Nanobody mutations at a helix and strand surface of YhdJ

The target was the bacterial N-acetyltransferase YhdJ. The site under study spanned its N-terminal segment, nearby strands and one face of a helix, and the binder was a 112-residue nanobody (VHH).

Target sequence: MSTFRLSLIDSDRDYLACFNVMRELRPHLPDAATFTTQARRQAGQGYHLMAAWQGDLVMGLVGYRIQENLLYGRFLYVDDLVATADVRHQGLGGLLIEAMREEAQRQDCAHLVLDTALGNALAQRFYFRQGLLSKGLHFSQAL

Starting nanobody: EVQLVESGGGLVQAGGSLRLSCVASGIDVKRSLMAWYRQPPGNERDWVATILSRLTFYADSVKGRFTVSRDNAKNTLYLQMNSLEPEDTATYYCWDLWNNIWGQGTLVTVSS

Here is the predicted structure of the unmutated complex.
Amino acid sequence: MSTFRLSLIDSDRDYLACFNVMRELRPHLPDAATFTTQARRQAGQGYHLMAAWQGDLVMGLVGYRIQENLLYGRFLYVDDLVATADVRHQGLGGLLIEAMREEAQRQDCAHLVLDTALGNALAQRFYFRQGLLSKGLHFSQAL
Amino acid sequence: EVQLVESGGGLVQAGGSLRLSCVASGIDVKRSLMAWYRQPPGNERDWVATILSRLTFYADSVKGRFTVSRDNAKNTLYLQMNSLEPEDTATYYCWDLWNNIWGQGTLVTVSS
């Protein structure tokens, strides 16, 4: 029954409005101004942010990039995907993933790609239900 | 070049119906995330409805009265407006989210 208005975020005001929801996914973000600065810098590097709104309130976010490498060719990578706790079981995550499939197809991407933590079983269940397959392991090292 | 052209607006009495069309060129409406917005006189544009793949979403003020749809063969987006009220008076615009392209609008006037 919930309805959401979708938009791409490209103004400081709208980035600031996304902060509280993005912080649910990225709790290390210290404040809205820092988030806005980082998101703007990343936008210059190809980062895109879509928000789902109810009225003036952001209820969900998806951050993504169109990339190319030798493994996938051209692909859409989902950097961030979050729905607020208030609407988490209302299908908003699935709606945002469907928007990413549409954009990937529009951009002639061969793949939709993302990562989630090995310890996050609920996110893994969600992504399997969306039709994604687990294809490998993500490795990182702090330097 | 992407272009969107709305049509079908006009004067209608309260309780009446209109069907708006938005003919697209330079994109496939099948592969687009598209929306209708409206701008009442003297006000900002308000969201009306969105179509994404097979999913449709509506602003609360129009839910149950308006229906968004598309005809992929004609590359056209539609807004069926039923049970029109004077508060629906506005210029109606179609919008392609991915390209951030707007049409020029079509005026709908709903008289008492």

Residues are numbered sequentially along each chain, not by an antibody scheme. All structures and binding effects were predicted from modelled interfaces, and none was measured.

Initially, the nanobody's CDR2 lay against the target helix from Leu95 to Glu102, while CDR3 reached between that helix and the strands bearing Leu8 and Met50. Framework Trp47 rested on target Phe4 and Arg5. Each step mutated the baseline, meaning the best design up to that point.

Step 1. S32K replaced a CDR1 serine that grazed target Glu102, and F57V a CDR2 phenylalanine that lay against target Leu95. Checked in silico, the pair looked like a large downgrade. No reliable pose emerged. Crowding by lysine or lost nonpolar cover over Leu95 may have been responsible.

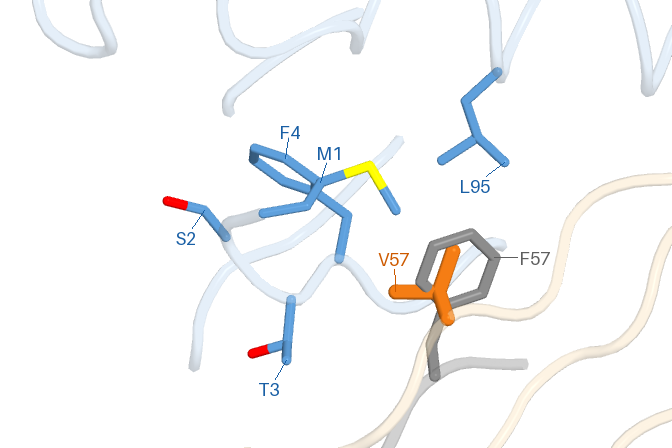
F57V near target Met1, Phe4 and Leu95, with the old side chain in gray, the new in orange and target residues in blue, as in all close-ups. Each close-up shows one of several predicted models, with close polar atoms joined by dashes; a bond that most other predictions lack is treated as absent in the text.

Step 2. L52N changed a CDR2 leucine resting on target Leu95, Glu98, Ala99 and Glu102, while N99S changed a CDR3 asparagine hydrogen-bonded to target Arg106. Predicted binding was much looser than the baseline's, and the nanobody could not be placed with confidence. A polar amide may suit the patch around Ala99 poorly, although the two mutations were not separated.

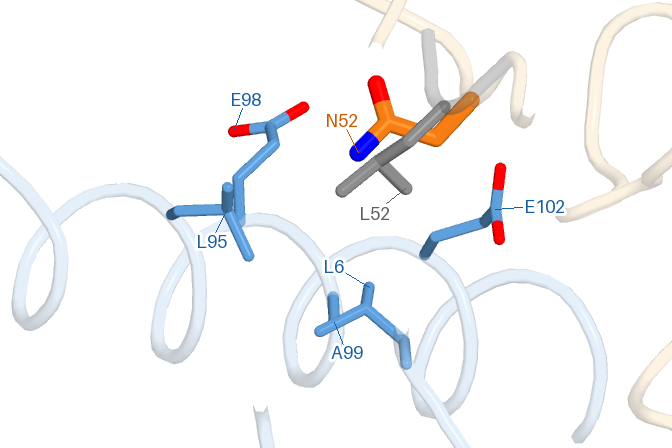
L52N overlaid on the baseline pose, near target Leu95, Glu98, Ala99 and Glu102.

Step 3. R31L replaced a CDR1 arginine that only brushed target Glu102, Gln105 and Arg106. The variant looked like a better binder in the model and became the baseline. Leu31 packed against Gln105 and Arg106, although the binder's Leu52 lost touch with target Leu95. Removing a positive charge beside Arg106 plausibly allowed the closer fit.

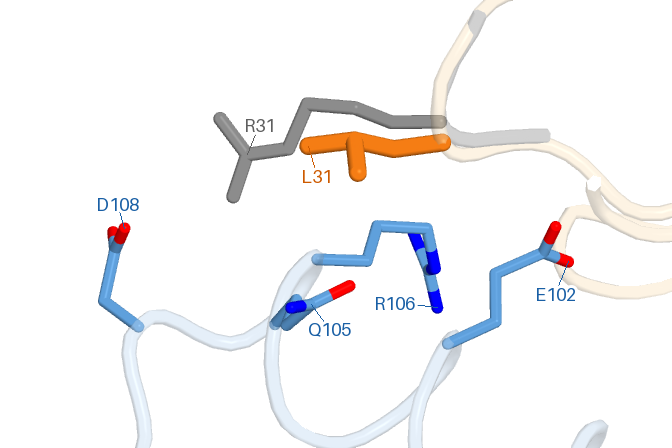
R31L near target Glu102, Gln105 and Arg106.

Step 4. L33Y altered a CDR1 residue whose backbone bonded to target Glu102. W98Y altered the CDR3 tryptophan that also bonded to Glu102 and contacted target Leu8, Met50, Ala99, Glu103 and Arg106. Computationally, this was a major downgrade, with no dependable pose. Tyrosine may have been too bulky at binder position 33, too small at 98, or both.

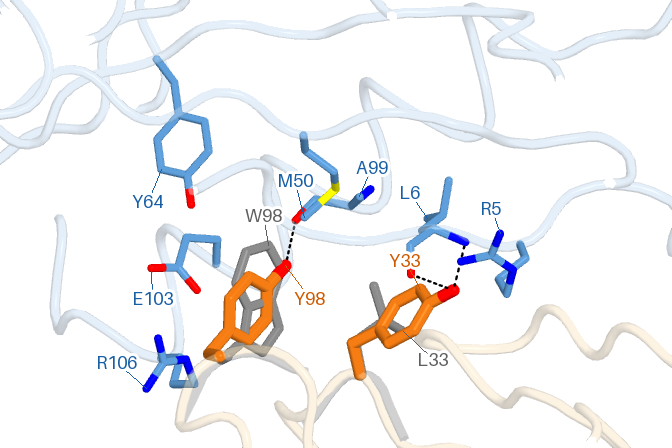
L33Y and W98Y near target Leu6, Met50, Ala99, Glu103 and Arg106.

Step 5. R54S and L55K lay in CDR2, where Arg54 had no persistent target contact and Leu55 skimmed target Leu95 and Glu98. Binding was predicted to be tighter, and both were carried forward. Neither new residue held a steady contact, but the binder's Leu52 regained target Leu95. The contacts offered little further explanation.

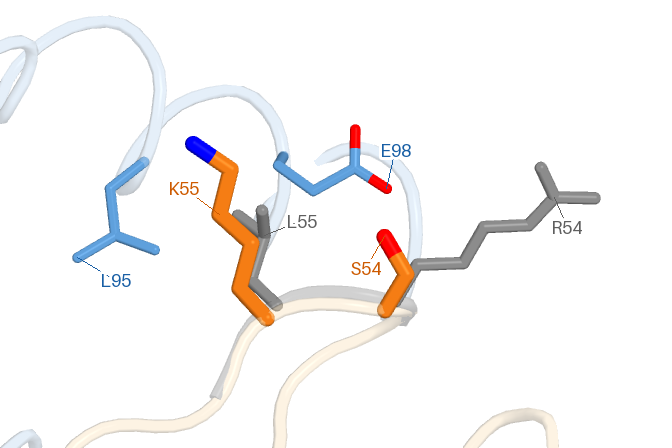
R54S and L55K near target Leu95 and Glu98.

Step 6. L52Y replaced the leucine lying across the target helix, and S53N its CDR2 neighbor, which packed against and hydrogen-bonded to target Glu98. The modelled variant looked like a far worse binder and had no well-defined pose. Both side chains grew, suggesting that the loop had little spare room against the helix.

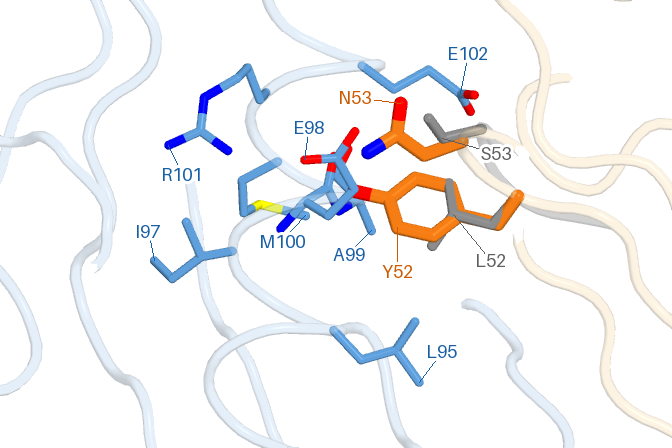
L52Y and S53N overlaid on the baseline pose, near target Leu95, Glu98, Ala99 and Glu102.

Step 7. W98N replaced the CDR3 tryptophan bridging the target's strands and helix, and N99D an asparagine by then only marginally in contact with target Arg106. In silico, the result was a steep downgrade, and no convincing complex formed. Aspartate could in principle pair with Arg106, but any such benefit apparently did not offset losing the large ring.

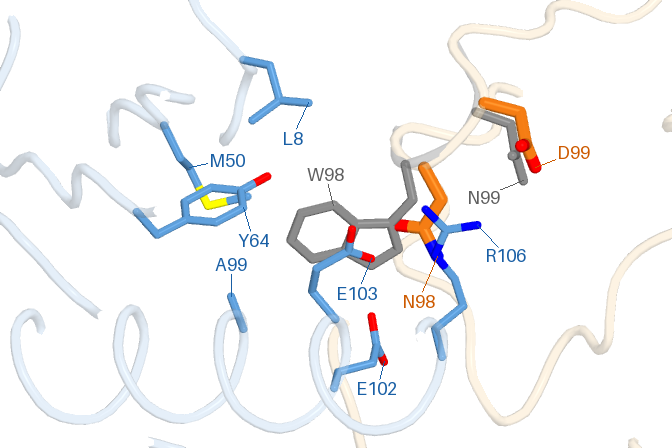
W98N and N99D overlaid on the baseline pose, near target Leu8, Met50, Glu103 and Arg106.

Step 8. F57W enlarged the CDR2 ring touching target Met1 and Leu95, while L97Y replaced a CDR3 leucine seated on target Leu6, Ser7, Leu8 and Met50. Much looser binding was predicted, and the pose was uncertain. Either larger side chain may have overfilled its space.

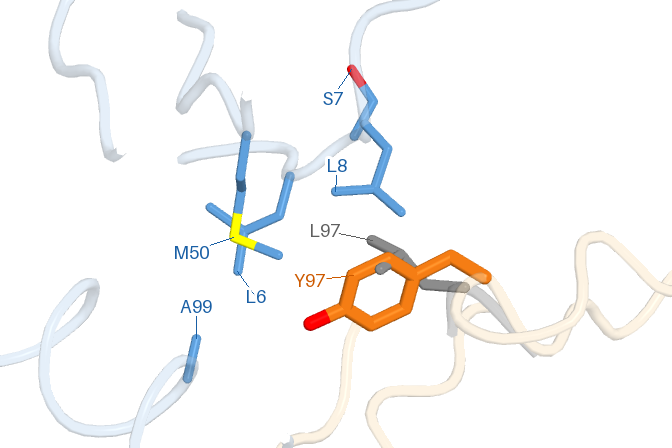
L97Y overlaid on the baseline pose, near target Leu6, Ser7, Leu8 and Met50.

Step 9. L52V shortened the leucine on target Leu95, Glu98, Ala99 and Glu102, and F57Q replaced the ring on target Met1 and Leu95. The variant was predicted to be a better binder and became the baseline. Val52 kept Ala99 and Glu102, while Gln57 kept Leu95 and hydrogen-bonded to the backbone of target Phe4. The binder's Lys55 reached Leu95 and its Ser53 gained a backbone bond to Glu102, though its Leu33 left target Leu6. Smaller side chains may have let CDR2 settle closer, but neither mutation was tested alone.

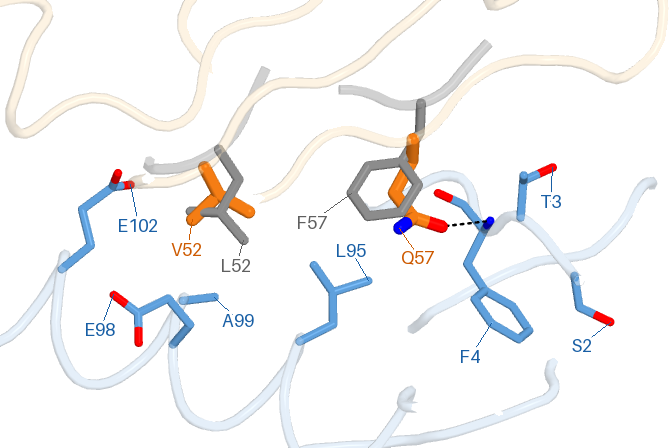
L52V and F57Q near target Phe4, Leu95, Ala99 and Glu102.

Step 10. K55Y replaced the CDR2 lysine now lying along target Leu95 and Glu98. The computed outcome was a large downgrade. Tyr55 touched both residues and also target Gly94, but the binder's Ser53 lost its backbone bond to Glu102. The rigid ring may have displaced the loop, and it gave up a possible charge attraction to Glu98.

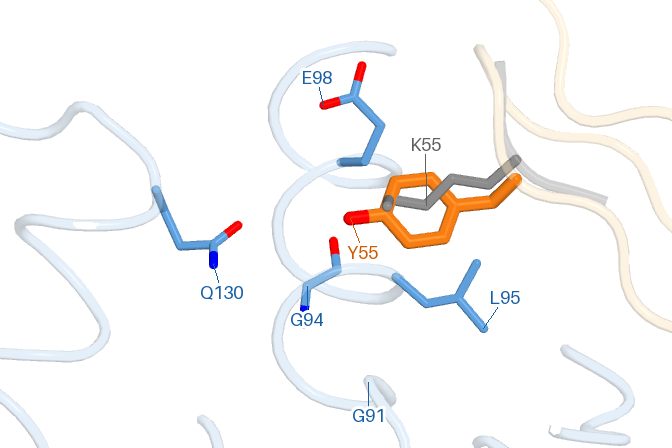
K55Y near target Gly94, Leu95 and Glu98.

Step 11. L31H changed the leucine on target Gln105 and Arg106, and S53G removed a serine side chain at a position bonded to target Glu98 and Glu102. Predicted binding was tighter, so both were retained. His31 kept the leucine's packing and added a hydrogen bond to Glu102, whereas Gly53 made only faint contact. Elsewhere in the binder, Ser54 formed a backbone bond to Glu98, Leu33 returned to target Leu6, and Leu33 and Trp98 lost their bonds to Glu102. Glycine's flexibility may have permitted this exchange, although the credit could not be divided.

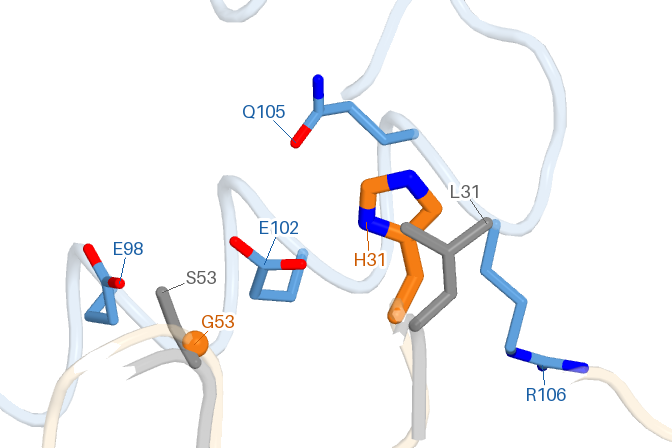
L31H and S53G near target Glu98, Glu102, Gln105 and Arg106.

Step 12. H31R restored the original arginine in place of the histidine that bonded to target Glu102 and packed on Gln105 and Arg106. The variant looked like a worse binder in the model. Arg31 only grazed those residues and target Asp108. The binder's Val52 gained target Glu98, but its Leu33 lost Leu6. As in step 3, a long cationic side chain appeared ill suited beside Arg106.

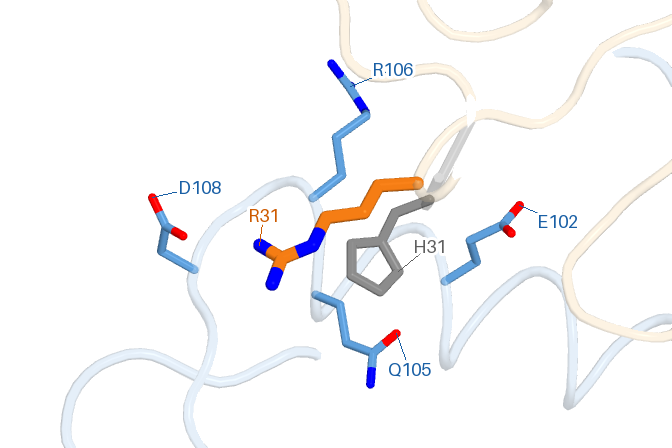
H31R near target Glu102, Gln105, Arg106 and Asp108.

Step 13. V52I enlarged the valine on target Ala99 and Glu102, while L97D replaced the leucine on target Leu6, Ser7, Leu8 and Met50. In silico, the pair looked like a severe downgrade and yielded no trustworthy pose. Burying a carboxylate on a mostly nonpolar patch was the likelier cause, though isoleucine was not excluded.

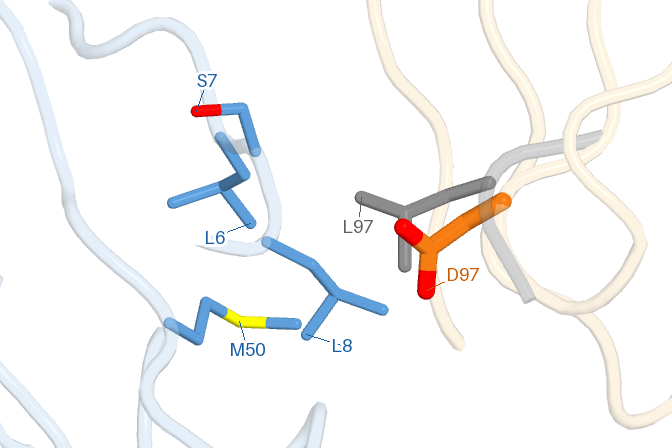
L97D overlaid on the baseline pose, near target Leu6, Ser7, Leu8 and Met50.

Step 14. W98N, this time alone, replaced the tryptophan contacting target Leu8, Met50, Glu103 and Arg106. Binding was expected to be far looser. Asn98 hydrogen-bonded to Glu103 and touched Arg106 but reached neither Leu8 nor Met50. The binder's Val52 shifted from target Glu102 toward Leu95 and Glu98, and its Leu33 and Tyr37 lost target Leu6 and Arg5, respectively. The new bond apparently could not replace the ring's nonpolar packing.

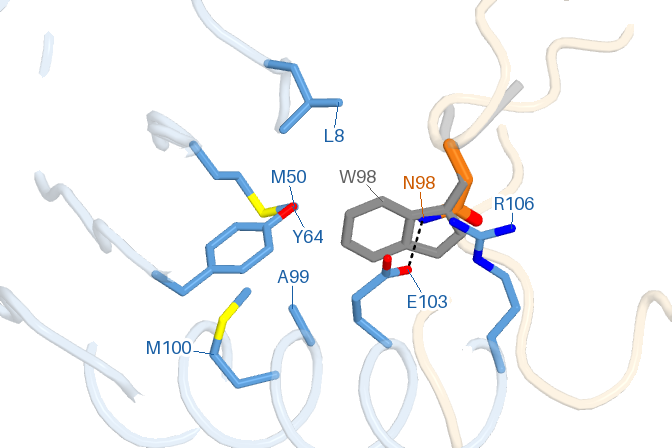
W98N near target Leu8, Met50, Glu103 and Arg106.

Step 15. W98I put a branched nonpolar side chain in place of the same tryptophan. This variant looked like a much worse binder in the prediction. Ile98 retained target Leu8, Glu103 and Arg106 but missed Met50. The binder's Leu33 gained target Ala99, and the surrounding contacts otherwise shifted as in step 14. Hydrophobicity alone thus seemed insufficient without the indole's size and shape.

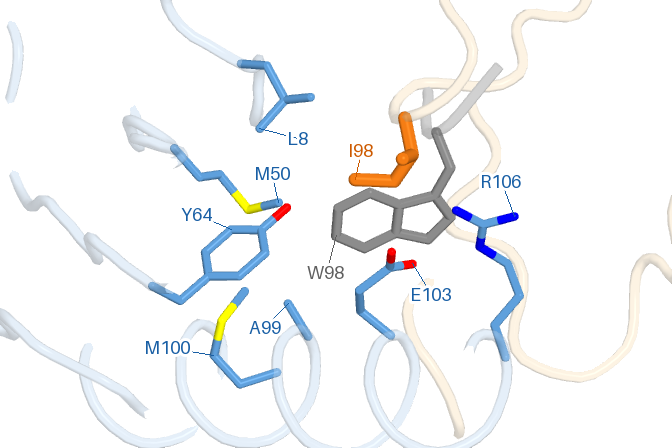
W98I near target Leu8, Met50, Glu103 and Arg106.

Step 16. S54A and Y58L changed CDR2 residues whose backbones hydrogen-bonded to target Glu98 and Thr3, respectively. The computed result was a wash, and the baseline was unchanged. Both bonds persisted, presumably because neither required the original side chain.

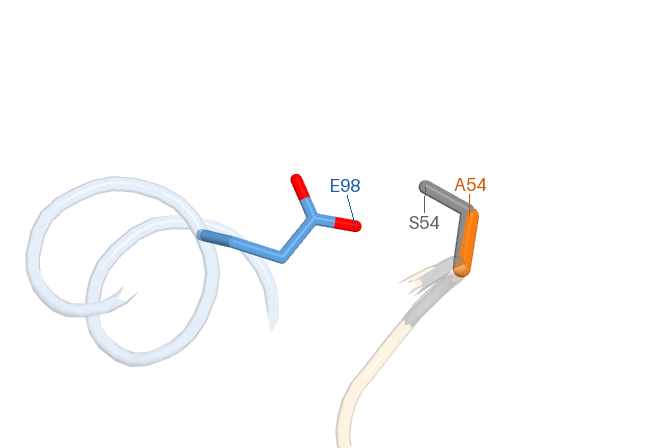
S54A near target Glu98.

The best design was that of step 11, carrying R31H, L52V, S53G, R54S, L55K and F57Q relative to the start. It had a confidently modelled interface and was predicted to bind far better than the starting nanobody.

Final nanobody: EVQLVESGGGLVQAGGSLRLSCVASGIDVKHSLMAWYRQPPGNERDWVATIVGSKTQYADSVKGRFTVSRDNAKNTLYLQMNSLEPEDTATYYCWDLWNNIWGQGTLVTVSS

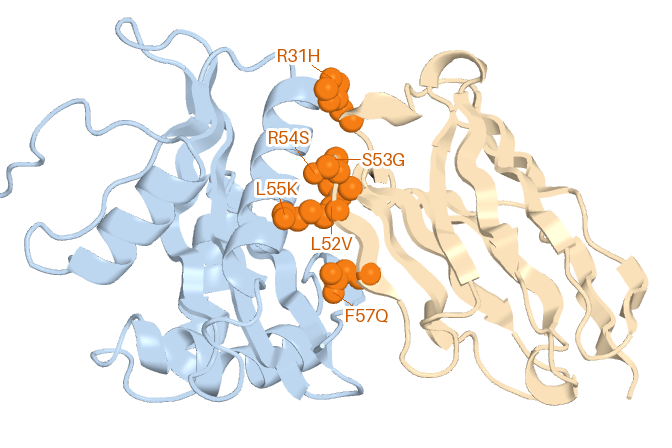
The final complex, with the target in pale blue, the binder in pale orange and side chains that differ from the start as orange spheres.

The predictions favored a nonpolar CDR3 anchor, with binder Trp98 spanning target Leu8, Met50, Glu103 and Arg106, and binder Leu97 on the adjoining strand surface. The evidence was firmest for Trp98, since Leu97 was only changed in pairs. Along the target helix, they favored a compact, largely uncharged residue at binder position 31, with histidine also able to bond to Glu102, and a flexible lysine at 55 beside Glu98. Small residues at 52 and 53 and a glutamine at 57, bonding to the target backbone, were favored as parts of paired mutations. Binder Leu33, Tyr37, Trp47 and Lys63 supported the target's N-terminal segment, while positions 54 and 58 bonded through their backbones and tolerated the substitutions tried.

The predictions disfavored arginine at binder position 31, tyrosine at 55 and smaller side chains at 98. Less certainly, they also argued against added bulk at 52 and 53, and against a charge or a large ring at 97.